Researcher: An isoleucine on a helix of NAD kinase from Corynebacterium glutamicum sits amid a cluster of side chains from a 90-residue minibinder.

The target sequence is: MAAKLLDDAGIDVRVLINDADDPIAEHSVLGRFTHVRHAADAADGAELVLVLGGDGTFLRAADMAHAVDLPVLGINLGHVGFLAEWESDSLEEALKRVIDRDYRIEDRMTLTVVVLDGGGEEIGRGWALNEVSIENLNRRGVLDATLEVDARPVASFGCDGVLISTPTGSTAYAFSAGGPVLWPELDAILVVPNNAHALFTKPLVVSPKSTVAVESNSDTSAAMAVMDGFRPIPMPPGSRVEVTRGERPVRWVRLDSSPFTDRLVSKLRLPVTGWRGPQKQAENKDPRSAG

The starting design is: SRRRRRKRRRFRRRVRRAAENATTKEDLLEVLLLLVEFARWLDDNDDDDDDDDVFVIIIRKRDGDNGWLLAFSPFDKDDSVLFRVRVNLS

Modelled complex:
């Protein structure tokens, strides 16, 4: 609405200032709706959302771009990450390509997350680009969980949590929890138990058409479903989380400056020369064989 | 602070002036580079924030390739600054 009014006559600038130094406190109260709406209104009719920041910043901006179904491009202001495009080209070259529309759009799979109580009533829902983390809130206990795929139990175990991730998220929290790296153009749902206390607790990669569910079986475990690290939904005892492929992907602008393989090797410092020296034995205390 | 608000206002005027004078794709590039410079300045001068700041440049074309609408906002901050400039390429 407001963006359309600003297009009519050439150069226009609209500035909304909500600052503690501003003496318009009563306008600040009324302006709460305005600030939220202005971000969405600013994107009306837009072709692209350009995000300036690191990976955590990107997740928050992607939430806004996804709500209005716009492509998003992340440019790193000095932080290295998997989500922001830019290491090998200058910023100026990246912006020239944006101006010339010399880029492509790649869809990145999302997750839909629904939390249900013990009676099957929806407590809340959300979405994730990277993952939903089901986290035990009891500091001394474990989460007693049953993992299901397509309404069929797969495993029951005690754990600190369960991660359900997209391929994009496989290099984030899921990686730290011991999950495999999935190339981001794949469509799959990755399940990684976190510090599970069972004899066999390997990650699972399942069909993007499946429903993955985690049910809390402990009457003592309070848990939380946290999407992308910043969107929590409480899980009372006996609750259930159901995760499916999201209906809309994040539309990701690619400049293709380097292949994912090269970024992975660089970011994770993977050995590409087959190192087998005594240096690794001294650092790790274990003999190491290439896997 | 009042000093930071005044400098933000000066920066917005600089961007607006550049956009008003822009007639080529090279000029549009200069407007975008100014917006990035502003984002870096905001990020560097946020002394008590070790969280990532979000700065969004919303790029819009209208009626083909000749008109660009740029909207800039420090997303995810209480002090939201949203301004829009239009660049009309010749």
């Amino acid at each position: 609405m407001a963006a359309k009014l600003l297009d009519d006559a050439g150069i226009d600038v609209r500035v909304l200032i909500n600052d503690a130094d501003d003496p318009i406190a009563e306008h600040s109260v009324l302006g709460r709706f305005t600030h939220v709406r202005h971000a969405a209104d600013a994107a009306d009719g837009a072709e692209l959302v350009l995000v300036l920041g690191g990976d955590g910043t990107f997740l928050r901006a992607a939430d806004m771009a996804h709500a209005v179904d716009l492509p998003v491009l992340g440019i790193n202001l000095g932080h290295v990450g998997f989500l922001a495009e830019w290491e090998s080209d200058s910023l100026e070259e990246a912006l020239k390509r944006v101006i010339d529309r010399d880029y492509r759009i790649e869809d990145r799979m999302t997750l839909t997350v629904v939390v249900l109580d013990g009676g099957g009533e929806e407590i809340g829902r959300g979405w994730a680009l990277n993952e939903v983390s089901i986290e035990n809130l009891n500091r001394r206990g474990v989460l007693d969980a049953t993992l299901e795929v397509d309404a069929r139990p797969v495993a029951s175990f005690g754990c600190d949590g369960v991660l359900i991730s997209t391929p994009t998220g496989s290099t984030a929290y899921a990686f730290s929890a011991g999950g495999p790296v999935l190339w981001p153009e794949l469509d799959a749902i990755l399940v990684v138990p976190n510090n599970a206390h069972a004899l066999f607790t390997k990650p699972l990669v399942v069909s993007p058409k499946s429903t993955v569910a985690v049910e809390s079986n402990s009457d003592t475990s309070a848990a939380m479903a946290v999407m992308d690290g910043f969107r929590p939904i409480p899980m009372p005892p006996g609750s259930r989380v159901e995760v499916t492929r999201g209906e809309r992907p994040v539309r990701w602008v690619r400049l293709d400056s380097s292949p994912f393989t090269d970024r992975l090797v660089s970011k994770l410092r993977l050995p590409v020369t087959g190192w087998r020296g005594p240096q690794k034995q001294a650092e790790n205390k274990d003999p190491r064989s290439a896997g | 602070s009042r000093r930071r608000r005044r400098k933000r206002r000066r920066f917005r005027r600089r961007v607006r002036r550049a956009a008003e004078n822009a007639t080529t794709k090279e000029d549009l590039l200069e407007v975008l580079l100014l917006l990035v410079e502003f984002a870096r300045w905001l990020d560097d001068n946020d002394d008590d924030d070790d969280d990532d700041d979000v700065f969004v440049i919303i790029i819009r074309k209208r009626d083909g390739d000749n008109g660009w609408l740029l909207a800039f906002s420090p997303f995810d901050k209480d002090d939201s600054v949203l301004f829009r400039v239009r660049v009309n390429l010749s």

How do the two fit together?

Modeller: All the structures and binding outcomes discussed here are computed, not measured. That isoleucine is target Ile99. The binder's second helix lies against it and against target Leu91 and Leu95, while the binder's first strand pairs, backbone to backbone, with the target strand running from Glu47 to Leu52.

Researcher: What does the binder change Ile58Phe do?

Modeller: Predicted affinity rises, and this mutant becomes the best design so far. On the first strand, isoleucine touches target Ala42 and Ala43. Phenylalanine keeps both and also reaches Val49 and Met64 as the binder shifts. The larger ring probably fills this hydrophobic patch more completely.

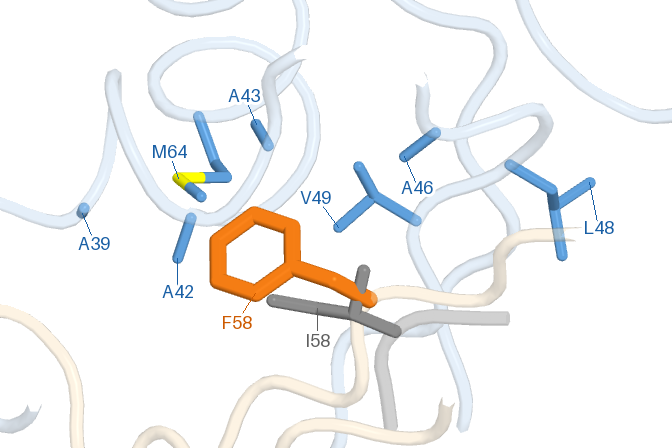
Ile58Phe near target Ala42, Ala43, Val49 and Met64, with the old side chain in gray, the new one in orange and target residues in blue. The close-ups each come from a single predicted structure, whose polar contacts are dashed; the text counts only contacts that most of the models share.

Researcher: And Arg5Gly?

Modeller: Predicted binding is about the same, so the change is not kept. This arginine in the first helix only grazes target Asp21 and Asp22, and glycine makes no lasting contact. The binder shifts, but those glancing contacts seem to matter little.

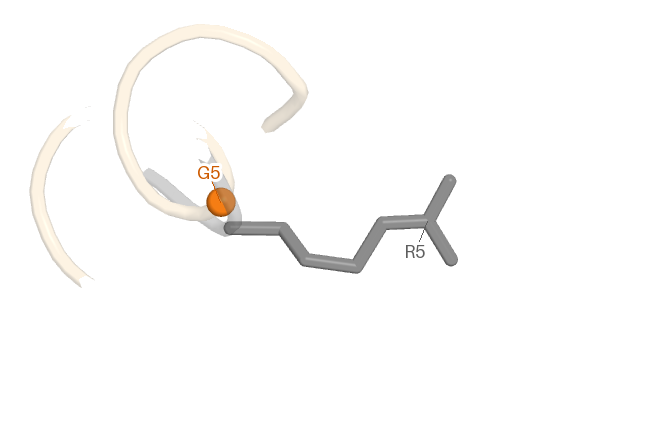
Arg5Gly, with the old binder laid onto the new pose and no target residue close enough to draw.

Researcher: What about Asp79Pro, Arg84Pro and Arg86Pro together?

Modeller: Predicted binding is far weaker, and they are dropped. Binder Asp79, in a loop, lightly touches target Asn18 and Asp19, while the third-strand arginines brush target Gly10, Ile11, Val13 and Arg14. The mutant cannot be placed reliably. Proline lacks the backbone hydrogen used in strand pairing, so damage to the fold is plausible, though no single change can be blamed.

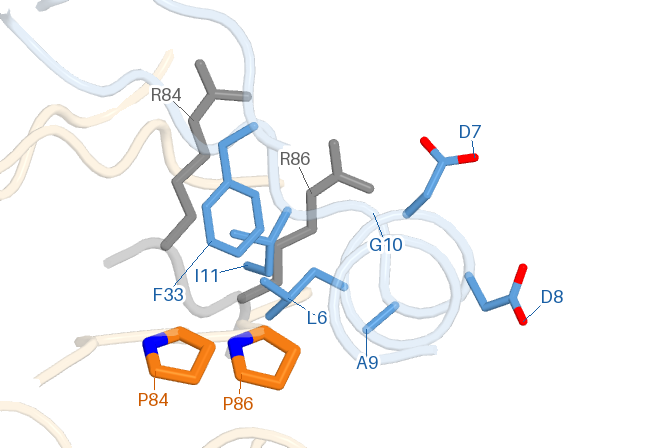
Arg84Pro and Arg86Pro near target Gly10, Ile11 and Phe33.

Researcher: How does Lys61Arg fare?

Modeller: It is expected to help, and it joins Phe58 in the best design so far. The first-strand lysine rests against target Arg101, another positive charge. Arginine still has that neighbour, but adds a salt bridge to target Glu47 and hydrogen bonds to the backbone of Val98 and Ile99. Its broad guanidinium group can serve several partners at once, which may explain the gain. As the pose adjusts, binder Val56 also meets target Val51, and binder Asp65 pairs with target Arg101.

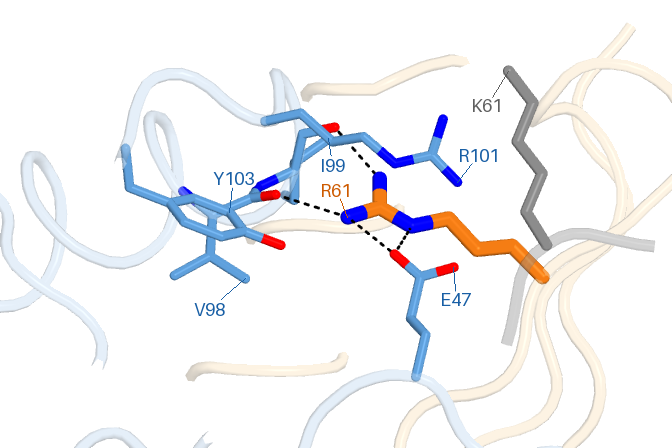
Lys61Arg with target Glu47, Val98, Ile99 and Arg101.

Researcher: What happens with Phe75Met?

Modeller: Predicted affinity holds level, and phenylalanine stays. Either side chain rests on target Met64 from this binder loop, despite a shift in pose, so the contact apparently does not require a ring.

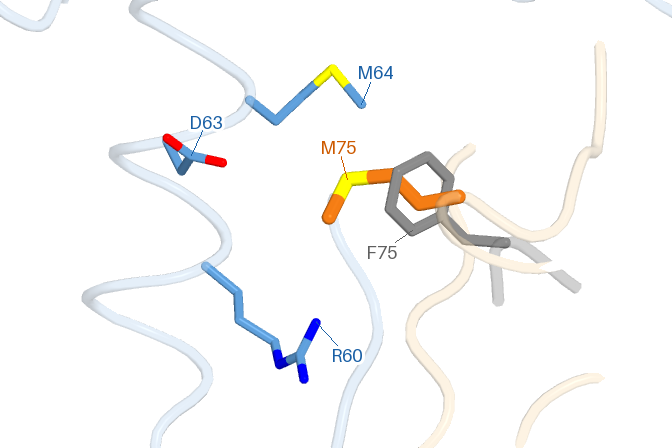
Phe75Met beside target Arg60, Asp63 and Met64.

Researcher: And Ser73Val?

Modeller: That is computed to be unfavorable, so serine remains. Serine, on the second strand, has no stable target contact, and valine only skims target Ala42. The binder moves and loses the salt bridge from its Asp76 to target Arg60. The branched side chain may nudge the interface while adding little itself.

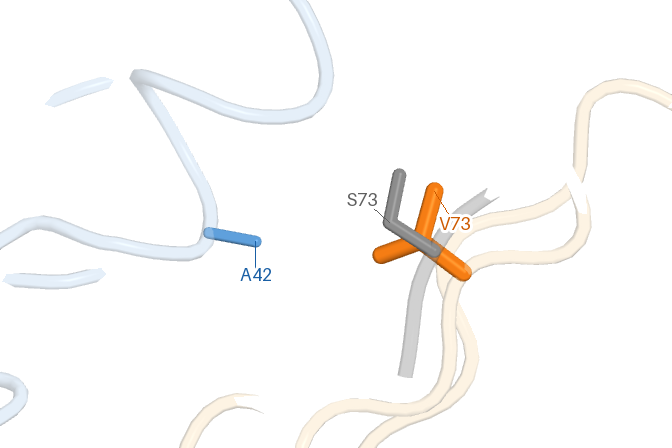
Ser73Val beside target Ala42.

Researcher: What do Asp43Tyr, Leu69Glu and Val81Leu do as a set?

Modeller: Predicted binding is stronger, and all three enter the best design so far. On the second helix, aspartate hardly reaches target Leu77, whereas tyrosine lies against both Leu77 and Gly54 in a shifted pose. Binder position 69, on the second strand, has no steady contact before or after, and loop position 81 loses faint contacts with target Val15 and His35. The ring's added nonpolar contact is a plausible cause, but no mutant isolates it.

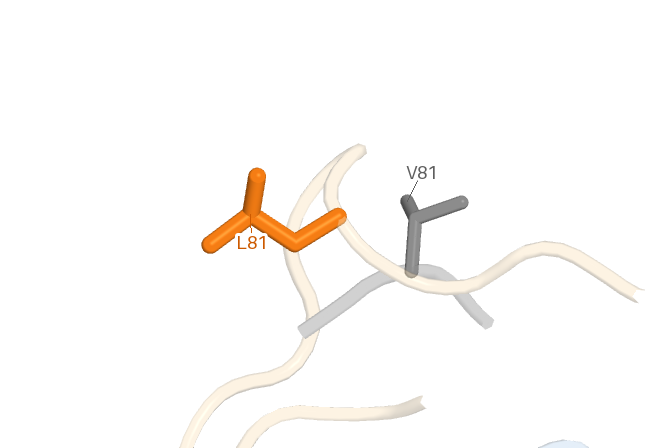
Val81Leu, with the old binder laid onto the new pose and no target residue near enough to show.

Researcher: How about Asp49Gly, Arg60Lys and Phe75Met?

Modeller: Predicted affinity is essentially unchanged, and none is kept. Binder loop position 49 has no regular target partner either way. At binder position 60, on the first strand, lysine preserves the hydrogen bond to target Asp44's backbone and the contact with Gly45, adding Ala46. Methionine, like phenylalanine, touches target Arg60 and Met64, so the interface stays much as it is.

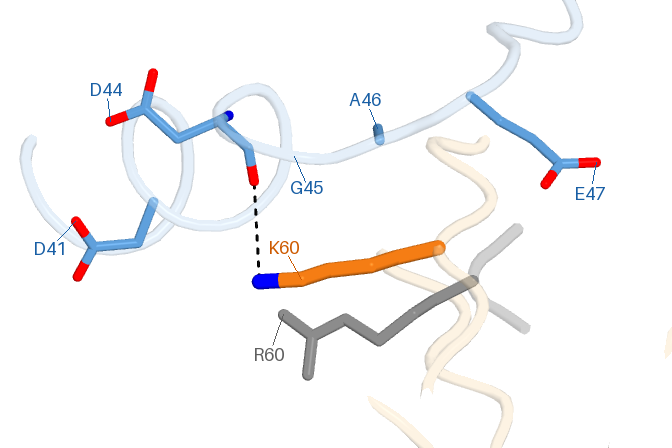
Binder Arg60Lys near target Asp44, Gly45 and Ala46.

Researcher: What comes of Lys25Thr, Leu32Tyr and Ile57Val?

Modeller: Predicted affinity falls sharply, and the set is discarded. In the best design so far, Lys25 and Leu32 on the second helix press on target Ile99, and the lysine forms a salt bridge with target Asp100. Binder Ile57, on the first strand, covers target Leu50 and Leu52. The mutant has no dependable pose. Lost charge pairing, crowding by tyrosine and a gap left by valine could each contribute.

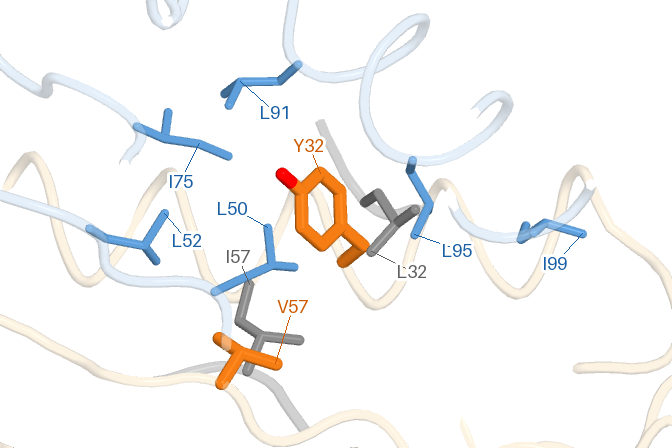
Ile57Val and Leu32Tyr among target Leu50, Leu52, Leu95 and Ile99.

Researcher: And Arg40Lys, Phe55Met and Asp65Glu?

Modeller: Together they are expected to hurt, so they are left out. On the second helix, lysine hydrogen-bonds to the backbone of target Leu77, a residue arginine only brushes. On the first strand, methionine keeps phenylalanine's backbone pairing and packing with target Leu52. In the loop, however, glutamate loses aspartate's salt bridge to target Arg101. The pose also moves, separating binder Val56 from target Val49 and Val51, and binder Asp76 from target Arg60. These losses seem to outweigh the new bond.

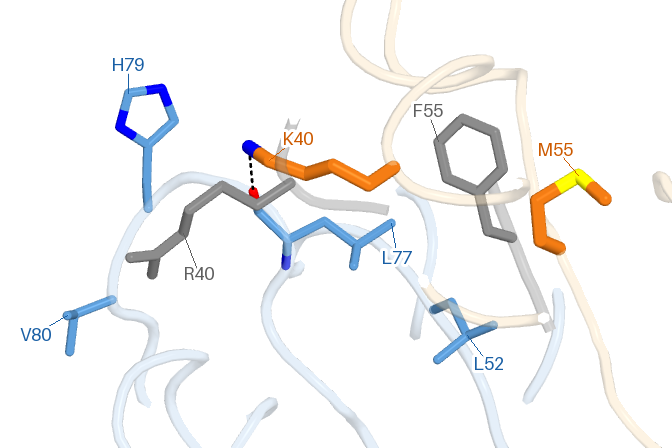
Phe55Met and Arg40Lys with target Leu52, Leu77 and His79.

Researcher: What does Asp52Trp do?

Modeller: It is computed to be roughly neutral and is not adopted. The loop aspartate grazes target Arg60, and tryptophan finds no steady partner. Binder Asp53 replaces Asp76 in the salt bridge to that arginine, and binder Phe55 gains contact with target Leu77, so gains and losses may balance.

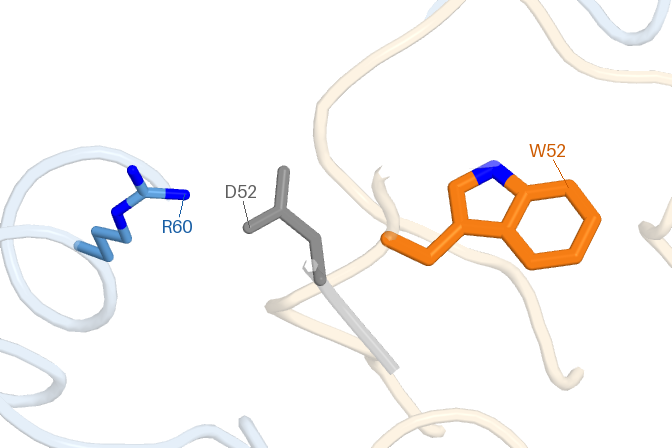
Asp52Trp near target Arg60.

Researcher: What about the binder's Arg60Lys alone?

Modeller: Predicted binding stays much the same, and arginine is retained. Both residues hydrogen-bond to target Asp44's backbone and touch Gly45. Lysine's extra contact with target Ala46 brings no evident benefit.

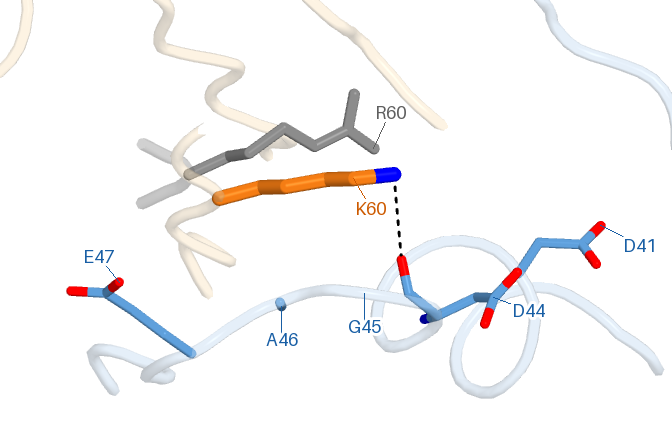
Binder Arg60Lys with target Asp41, Asp44, Gly45, Ala46 and Glu47.

Researcher: And Ser1Gly?

Modeller: There is no appreciable difference in predicted affinity, so serine stays. Neither residue engages the target from this end of the chain. Elsewhere, binder Arg84 gains a hydrogen bond to target Asp41's backbone, with no clear effect.

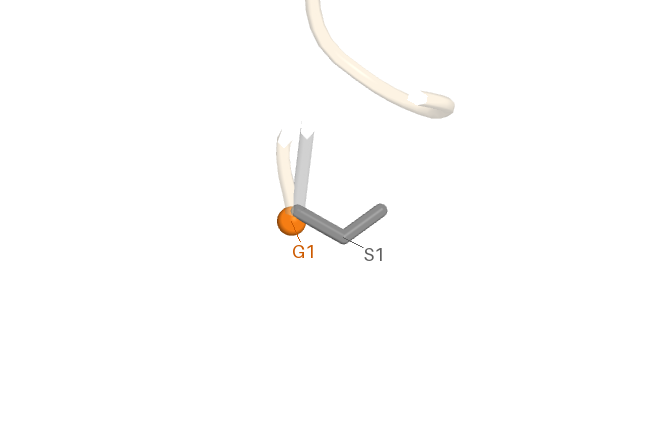
Ser1Gly, with the old binder laid onto the new pose and no target residue within drawing range.

Researcher: How do Asp65Ser, Phe75Tyr and Asp78Met fare?

Modeller: Predicted affinity is lower, and these loop changes are set aside. Serine gives up the salt bridge to target Arg101. Tyrosine keeps target Met64 and hydrogen-bonds to Asp63, but leaves target Arg60. Methionine trades a faint contact with target His35 for packing against Ala39. With the binder displaced, its Ile59 no longer packs against target Leu48, and its Arg61 loses the bond to target Val98. The losses probably dominate, though the changes cannot be separated.

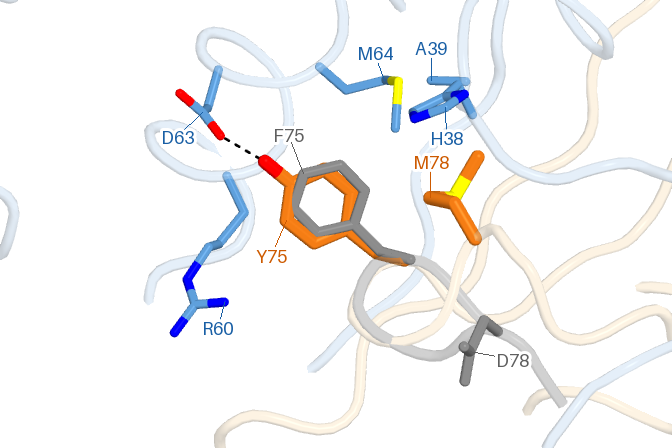
Phe75Tyr and Asp78Met near target Ala39, Arg60, Asp63 and Met64, with the old binder laid onto the new pose.

Researcher: What about Asp52Ala, Ile57Pro and Phe75Tyr?

Modeller: Predicted binding is much weaker, and none is carried forward. Beforehand, binder Asp52 skims target Arg60, binder Phe75 rests on that arginine and Met64, and binder Ile57 shares a backbone hydrogen bond with target Leu50. The mutant's placement is too uncertain to read contacts from. Proline could well disrupt the strand pairing, but it is not tested alone.

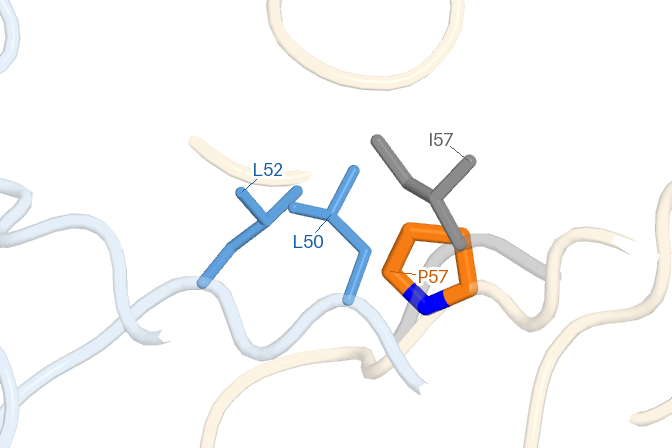
Ile57Pro beside target Leu50 and Leu52.

Researcher: Which design is best overall?

Modeller: The one carrying Asp43Tyr, Ile58Phe, Lys61Arg, Leu69Glu and Val81Leu. Its predicted binding is far stronger than the starting design's, and its interface is modelled with confidence.

Its sequence is: SRRRRRKRRRFRRRVRRAAENATTKEDLLEVLLLLVEFARWLYDNDDDDDDDDVFVIFIRRRDGDNGWELAFSPFDKDDSLLFRVRVNLS

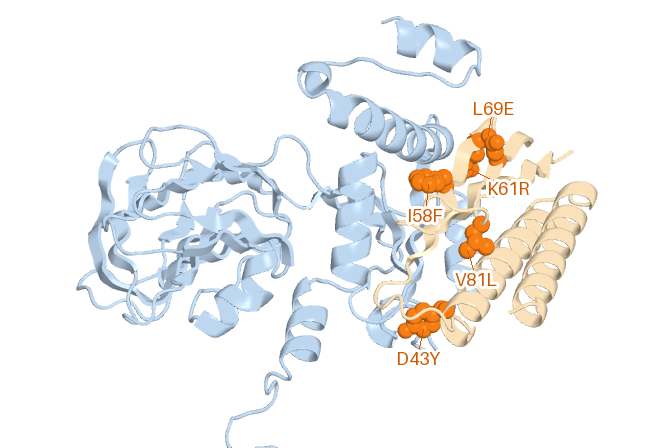
The whole final complex, with the target in pale blue, the binder in pale orange and side chains that differ from the start as orange spheres.

Researcher: So what does this target want from a binder?

Modeller: The predictions favor a hydrophobic binder strand whose Phe55, Ile57 and Ile59 pair with the target's backbone from Glu47 to Leu52. Two individual changes improve that strand: a large aromatic at position 58, reaching target Val49 and Met64, and arginine at 61, linking target Glu47 with the backbone of Val98 and Ile99.

Alongside it, the favored design lays nonpolar helix residues over target Leu91, Leu95 and Ile99, with binder Lys25 facing target Asp100. Its Tyr43 meets target Leu77, and its Asp65 and Asp76 pair with target Arg101 and Arg60 respectively, though none of these is tested by itself. Binder position 60 accepts arginine or lysine, and 75 accepts phenylalanine or methionine.

The predictions disfavor valine at binder position 73, along with combinations that put proline in strands, replace Asp65, or alter Lys25, Leu32 and Ile57 together.